Design review of a nanobody against a Bacillaceae DUF3219 family protein

The surface covered by the nanobody comprised a helix, a neighbouring strand and nearby loops on the target, a DUF3219 family protein from Bacillaceae. It presented several tyrosines among polar and basic side chains. Every structure and binding outcome described here was computed rather than measured.

Target sequence: MQQTVILNDDLKLEPTNLSTDEVIDPKIGIERKTLSIDFKVTSEDYHRVATFLYKNDFDVNVPSLNLRFQAYIQKYTTSVTNLYKENQIGDYSLTLIEKMD

Starting nanobody sequence: QVQLVESGGGLVQAGGSLRLSCAASGFTIIDNHMAWYRQAPGKQRELVAAILTDGYTYYADFVKGRFTISRGNAKNTVYLQMNSLSVEDTAVYYCATRFSDPSRPNPFYWGQGTQVTVSS

Predicted starting complex, target first:
């Protein structure tokens, strides 16, 4: 079963690890969704992914989980030291958190 | 300590030009992706342009070839050249970066912004 994460109906990510969690706002008890995504980025996709992840707003769609929400990036790390070169693969770790607006 | 300081904003007539500067300290801009954002009154911040560590540039669709992002590596400064400005370009412009090196904390770092006002 393939899990795909789609951002802004544009960028498709194929996770090597995907997890969801919910954090409760202590003031009003409202849950905020988080989505943690580990994925690989090839040199071929590097420019598209790197520039896309500089957007401020994300519409998150995970069809296999029937999950859709608005989010921004909570955490983002990469193993980027050699992804600039052709035929390289980088490891990305991305956590998105639901916007409460 | 990471700092980003924007300058070069101001009042300009429609059709005019401005060059924004973002002086960085606490890191080197050549090793990091850099971006410009803007926020107009009542709107969300939106990405304007980005320059990646290998020199690749991205522009939002609304730029329509009018803006150019560049680096002055010797001055550790990122620039945004804005030409053919229109009233719709009126906003506070922010310089930003997020480190992707796994050895660093990765929050988004923002400057304080510089106001650009385009009069018709």
């Amino acid at each position: 079963m393939q899990q795909t994460v789609i951002l802004n109906d544009d960028l498709k990510l194929e996770p090597t690890n995907l997890s969801t969690d919910e954090v409760i706002d202590p003031k009003i008890g409202i849950e905020r969704k988080t989505l943690s995504i580990d994925f690989k980025v090839t040199s071929e996709d590097y420019h598209r992914v790197a520039t896309f992840l500089y957007k401020n707003d994300f519409d998150v769609n995970v069809p296999s989980l029937n999950l859709r929400f608005q989010a921004y990036i909570q955490k983002y790390t990469t193993s980027v030291t050699n992804l600039y070169k052709e035929n390289q693969i980088g490891d990305y770790s991305l956590t998105l958190i639901e916007k409460m607006d | 300590q990471v700092q980003l300081v924007e300058s070069g904003g101001g009042l300009v007539q429609a059709g005019g030009s401005l060059r924004l500067s973002c002086a960085a300290s606490g890191f080197t801009i050549i090793d990091n992706h850099m971006a410009w954002y803007r926020q107009a009154p009542g709107k969300q911040r939106e990405l304007v342009a980005a320059i990646l560590t290998d020199g690749y540039t991205y522009y939002a669709d609304f730029v329509k070839g009018r803006f150019t992002i560049s680096r002055g590596n010797a001055k550790n400064t990122v620039y945004l050249q804005m030409n053919s400005l229109s009233v719709e370009d009126t906003a506070v412009y922010y310089c930003a970066t997020r480190f992707s090196d796994p050895s660093r904390p990765n929050p988004f770092y923002w400057g304080q912004g510089t106001q650009v006002t385009v009069s018709s």

Residues are numbered sequentially along each chain, not by an antibody scheme. In the starting model, Y54 of the target helix lay among binder residues H33, A35, Y37, L47 and F108. The binder's CDR2 covered target H47, A50 and T51 on the same helix, while CDR3 reached target I73, K75 and Y76 on the strand. Each design was made from the best one so far, called the reference, and compared with it.

1. H33->M + N106->F was worth a look, because it was predicted to impair binding. In CDR1, H33 had hydrogen-bonded to target Y46, and in CDR3, N106 had bonded to the backbone of target Y76. Neither hydrophobic side chain could be expected to keep those bonds, but the design could not be placed reliably on the target, and neither replacement could be blamed alone. The starting design remained the reference.

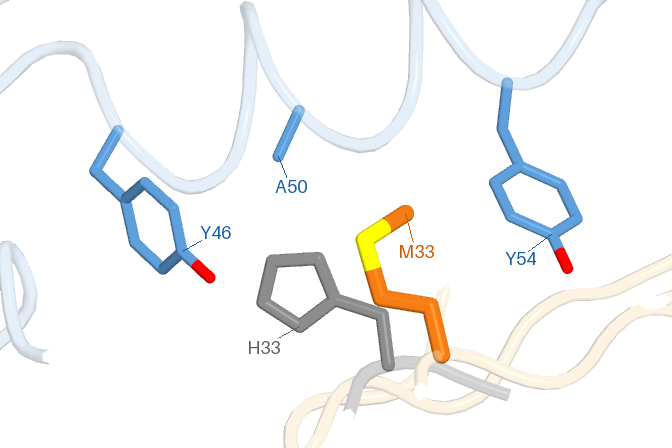
Binder H33->M beside target Y46, A50 and Y54, with the old side chain in gray, the new one in orange and target residues in blue. Dashes in these pictures mark polar contacts in a single prediction; some don't hold up in repeat predictions, and the text doesn't count them.

2. The predicted interface for H33->D was likely better than that of the reference. Aspartate gave up the hydrogen bond to target Y46 but stayed against target Y54, now bonding to it through the side chains. Binder R98 shifted its hydrogen bond from target Y54 to the backbone of L53, and binder N106 lost its bond to target Y76. A short acceptor may have suited the space beside the tyrosine. D33 was carried forward.

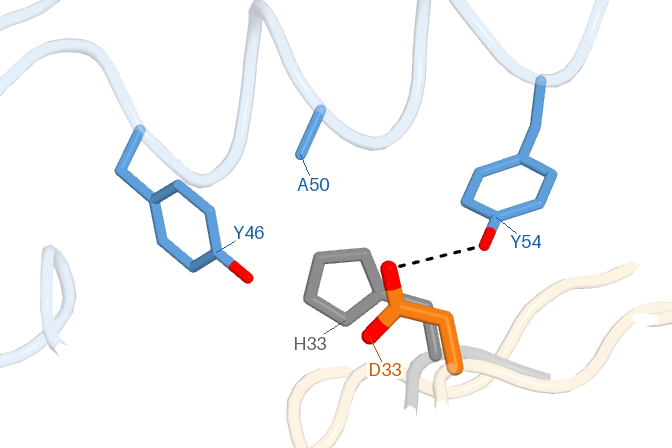
Binder H33->D with target Y46, A50 and Y54.

3. With Y56->Q in place, predicted binding fell sharply. This CDR2 tyrosine had rested against H47 and T51 on the target helix, and the glutamine design had no dependable binding position. A flexible amide probably could not replace the broad face of the ring. Y56 was kept.

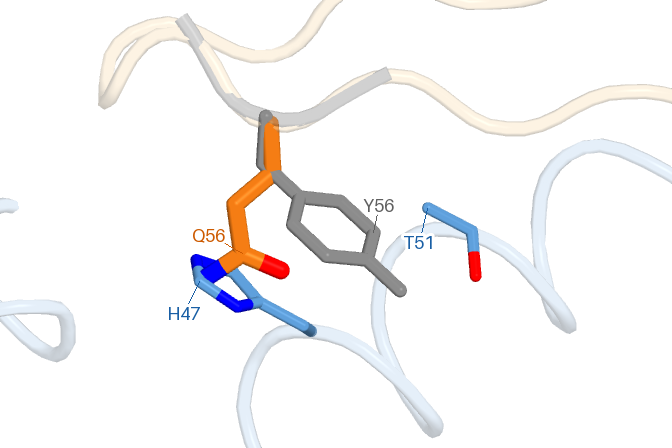
Binder Y56->Q overlaid on the earlier design's pose, with target H47 and T51.

4. D33->V merited a look, as it was predicted to weaken binding. Valine still touched target Y54 but could not make aspartate's hydrogen bond. In CDR3, binder P102 and F108 also lost contact with target T77 and I73, respectively. Filling the space at position 33 seemed insufficient without a polar group, and D33 stayed.

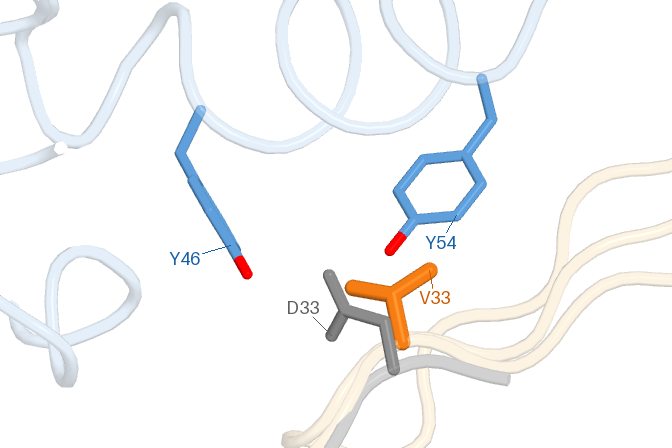
Binder D33->V next to target Y46 and Y54.

5. For R98->M, the modelled interface was likely better than the reference's. Arginine in CDR3 had lain against target Y54 and Y76, hydrogen-bonding to Y76 and the backbone of target L53. Methionine lost those bonds, kept both tyrosine contacts and added target I73. This largely hydrophobic patch probably preferred a flexible side chain with no charge to bury. The design became the reference.

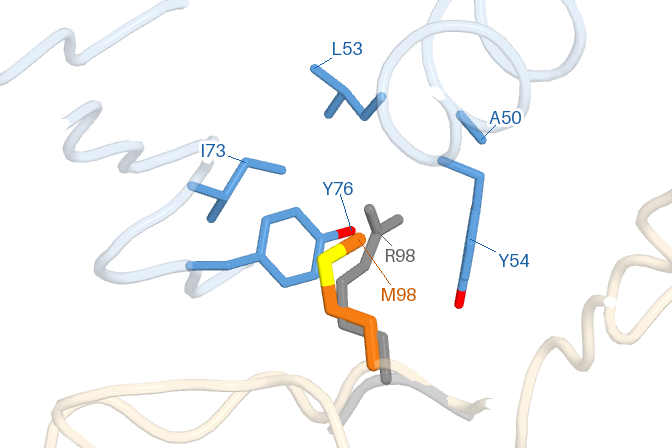
Binder R98->M among target L53, Y54, I73 and Y76.

6. With I29->V in place, predicted binding stayed about level. Neither side chain made a consistent contact with the target from this CDR1 position, which may explain why a slightly smaller one mattered little. The replacement was not retained.

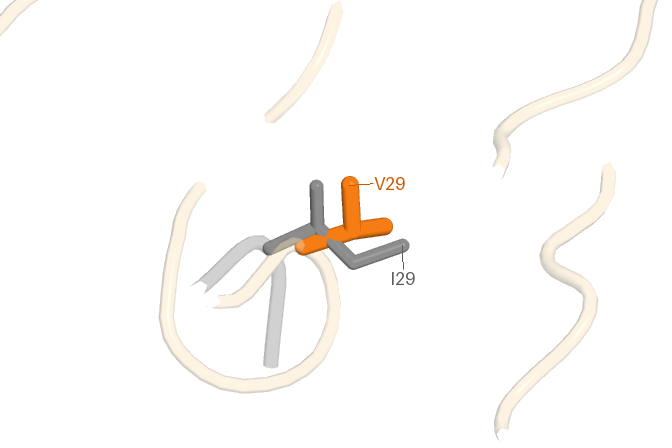
Binder I29->V, with no target residue near enough to be drawn.

7. D54->G deserved attention, because it lowered predicted binding. The binder's CDR2 aspartate had hydrogen-bonded to target H47 and leaned on target Y84, whereas glycine only grazed Y84. Binder D33 also lost its bond to target Y54. New contacts, including one between binder T53 and target Y84, apparently did not make up for these losses. The reference was unchanged.

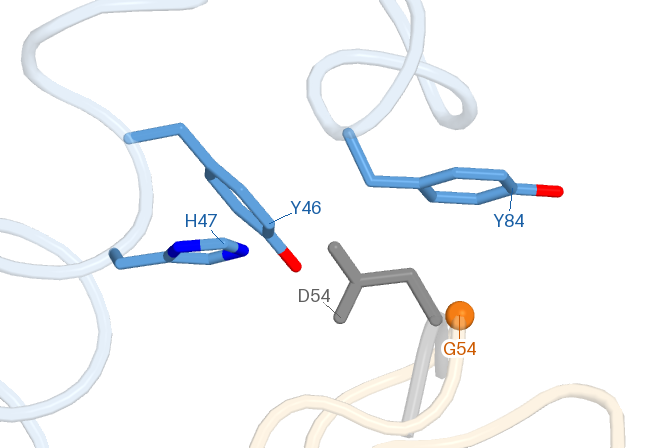
Binder D54->G near target Y46, H47 and Y84.

8. The computed interface for D33->N + P105->D was likely better than that of the reference. N33 exchanged the side-chain bond to target Y54 for a backbone one and restored the bond to target Y46, repeating the original histidine's contacts with a smaller residue. In CDR3, where proline had only brushed target Q74, D105 settled against it and formed a salt bridge with target K75. Binder N106 also gained a bond between its backbone and that of target Q74. The two contributions could not be separated, and both replacements were carried forward alongside M98.

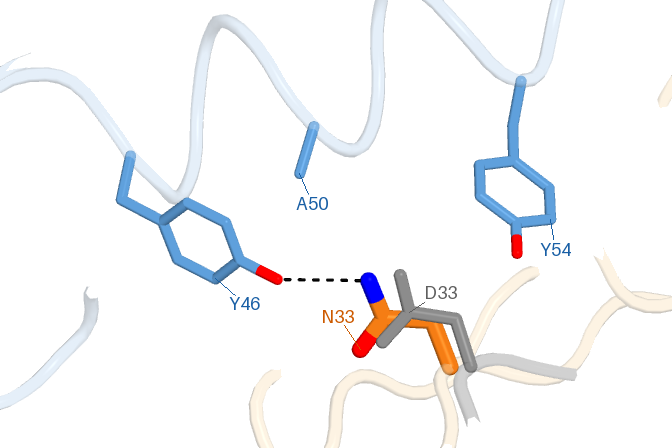
Binder D33->N with target Y46, A50 and Y54.

9. With M98->I in place, predicted binding dropped steeply. Methionine had fitted against target Y54, I73 and Y76, but isoleucine yielded no trustworthy model of the complex. Hydrophobicity alone therefore seemed inadequate, and the site may have needed the reach of a long side chain without a branch near the backbone, as in methionine and arginine. M98 stayed.

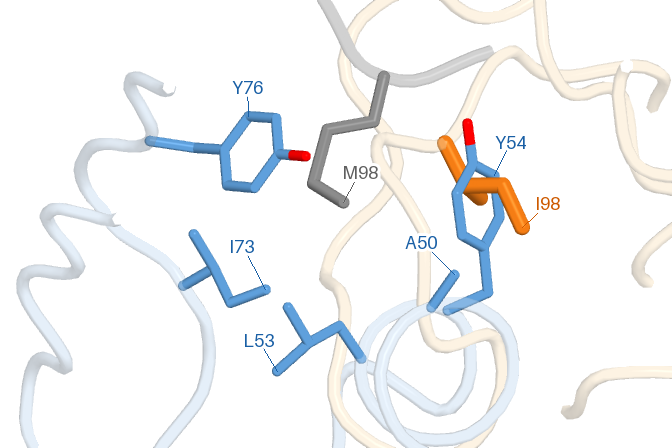
Binder M98->I overlaid on the earlier design's pose, among target L53, Y54, I73 and Y76.

10. Y58->F + P102->S was worth noting, because it hardly moved predicted binding. In CDR2, phenylalanine kept the contact with target T51 but lost the hydrogen bond to target K55. In CDR3, proline had rested on target T77, while serine only skimmed that residue and target K75. Unless the effects cancelled, neither the hydroxyl nor the proline appeared essential. Neither replacement was adopted.

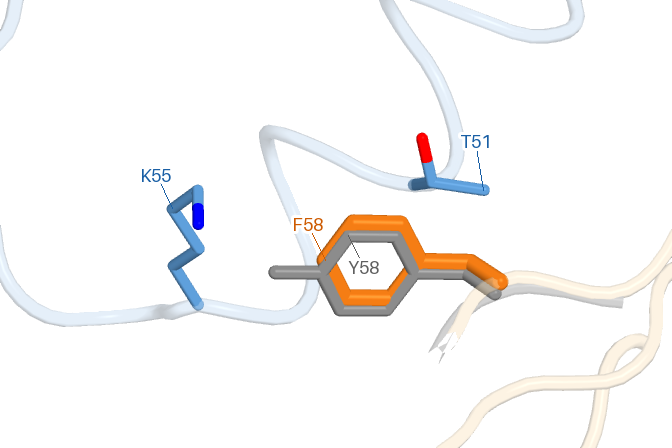
Binder Y58->F beside target T51 and K55.

11. For L52->S, the predicted interface was likely far worse than the reference's. The CDR2 leucine had covered H47, A50 and T51 on the target helix, and with serine the binder's placement became uncertain. A small polar side chain probably left that patch poorly filled. L52 was kept.

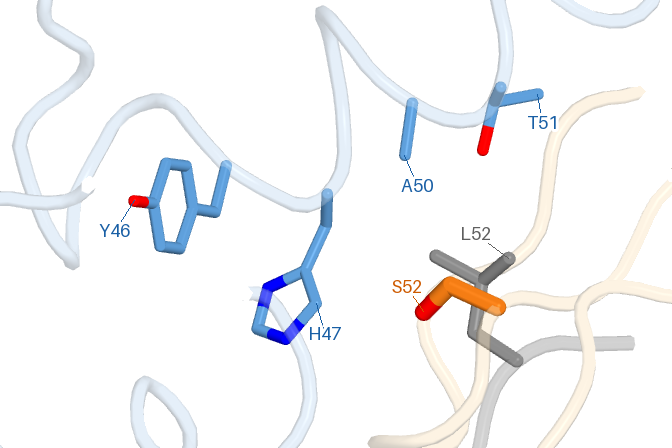
Binder L52->S with target Y46, H47, A50 and T51.

12. With Y56->N + F99->P in place, predicted binding fell a long way, and no reliable complex emerged. Binder Y56 had covered target H47 and T51, while F99 in CDR3 had scarcely reached target Y76. Losing the ring at 56 echoed design 3, but proline could also have distorted CDR3, so the cause remained open. The reference stood.

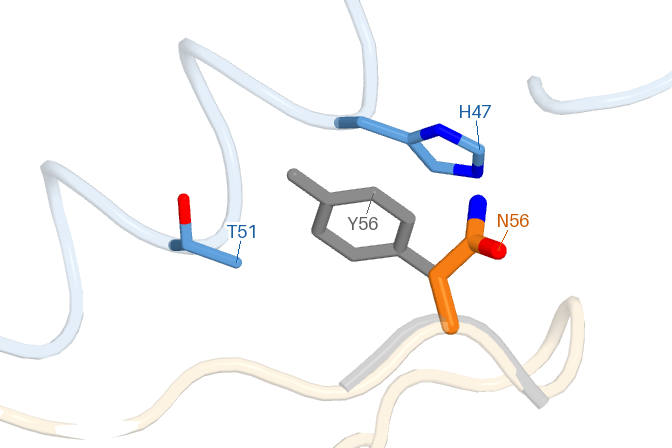
Binder Y56->N overlaid on the earlier design's pose, beside target H47 and T51.

13. D105->Q merited attention, as it left predicted binding about the same. Glutamine stayed against target Q74 but lost the salt bridge to target K75. This suggested that the charge pair gained in design 8 was dispensable, at least while the contact with Q74 remained. The reference kept D105.

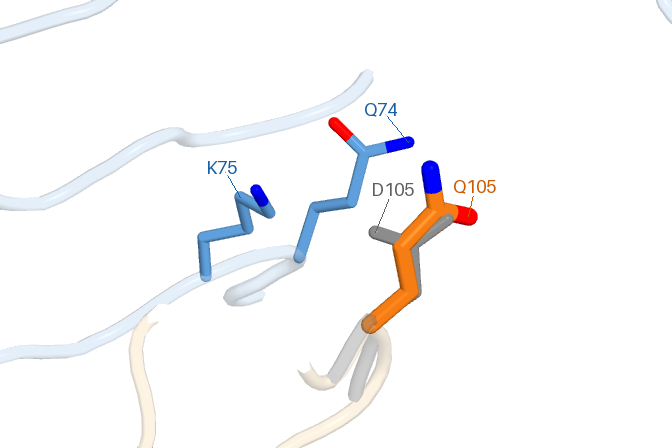
Binder D105->Q next to target Q74 and K75.

14. The modelled interface for R104->Y was likely much worse than that of the reference. This CDR3 arginine had made only glancing contact with target Q74 and K75, yet the tyrosine design could not be positioned with confidence. The contacts did not explain so large a loss, although a change in loop shape was possible. R104 was retained.

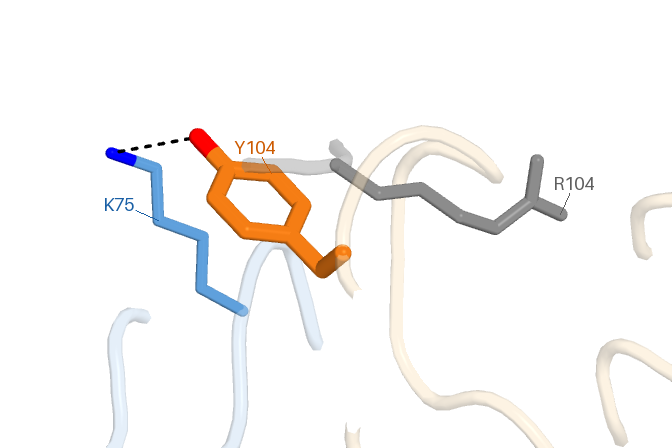
Binder R104->Y near target K75.

15. With Y56->T + F108->R in place, predicted binding fell heavily, leaving no credible arrangement of the complex. One replacement removed the CDR2 ring over target H47 and T51. The other put a charge where F108 in CDR3 had met target Y54 and N56. Since replacing binder Y56 alone had already been very costly, the effect at 108 could not be judged. Both replacements were dropped.

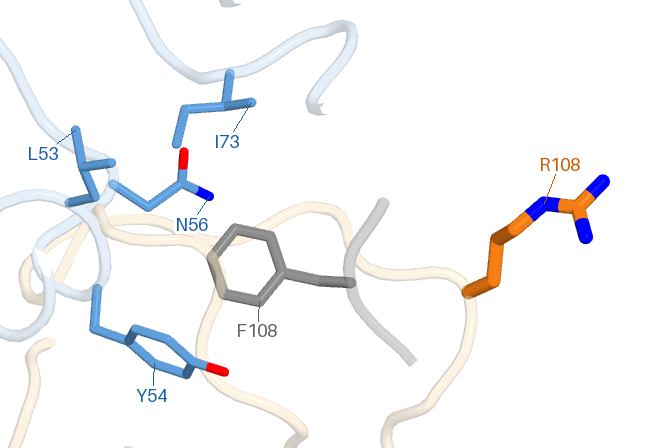
Binder F108->R overlaid on the earlier design's pose, with target L53, Y54, N56 and I73.

16. F99->L + D105->P was worth a look, because it was predicted to impair binding. Leucine, like phenylalanine, only brushed target Y76. Restoring proline at 105 loosened the contact with target Q74 and removed the salt bridge to target K75, and framework Q44 of the binder lost its hydrogen bond to target K99. Read with designs 8 and 13, this pointed to proline fitting less well than aspartate or glutamine, though L99 may have contributed. The reference was unchanged.

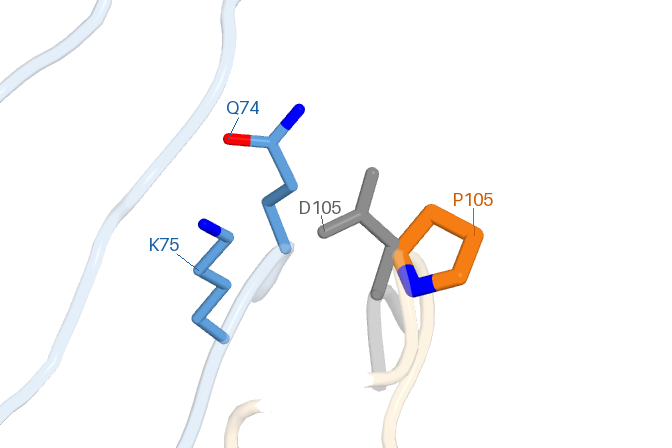
Binder D105->P beside target Q74 and K75.

The best overall was design 8, which differed from the start by H33->N + R98->M + P105->D. Its predicted binding was far better than that of the starting nanobody, and its interface was modelled with confidence.

Final nanobody sequence: QVQLVESGGGLVQAGGSLRLSCAASGFTIIDNNMAWYRQAPGKQRELVAAILTDGYTYYADFVKGRFTISRGNAKNTVYLQMNSLSVEDTAVYYCATMFSDPSRDNPFYWGQGTQVTVSS

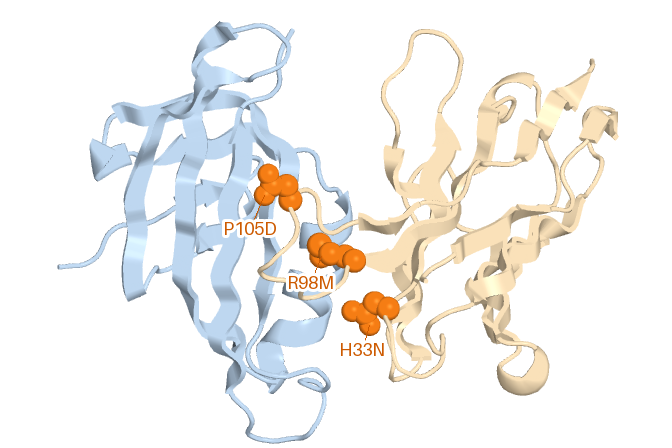
The whole final complex, with the target in pale blue, the binder in pale orange and the side chains that differ from the start as orange spheres.

On the target helix, the predictions favored a binder that enclosed Y54, here with N33, A35, Y37, L47, M98 and F108. Binder position 33 did best with a compact hydrogen-bonding residue, asparagine or aspartate. Position 98 did best with methionine, which was long, flexible and uncharged, and spanned target Y54, I73 and Y76. Over target H47, A50 and T51, the favored CDR2 had a bulky hydrophobic leucine at 52, a hydrogen-bonding aspartate at 54 and an aromatic tyrosine at 56, while either tyrosine or phenylalanine appeared acceptable at 58.

Along the target strand, the predictions favored a polar side chain at binder position 105 that lay against target Q74, with no evident need for a charge. They argued against valine at binder position 33, serine at 52, glycine at 54, isoleucine at 98 and smaller polar residues at 56. They also disfavored tyrosine in place of binder R104, despite its slight contact with the target. Evidence against methionine at 33, proline at 99 or 105, phenylalanine at 106 and arginine at 108 came only from paired replacements and remained tentative.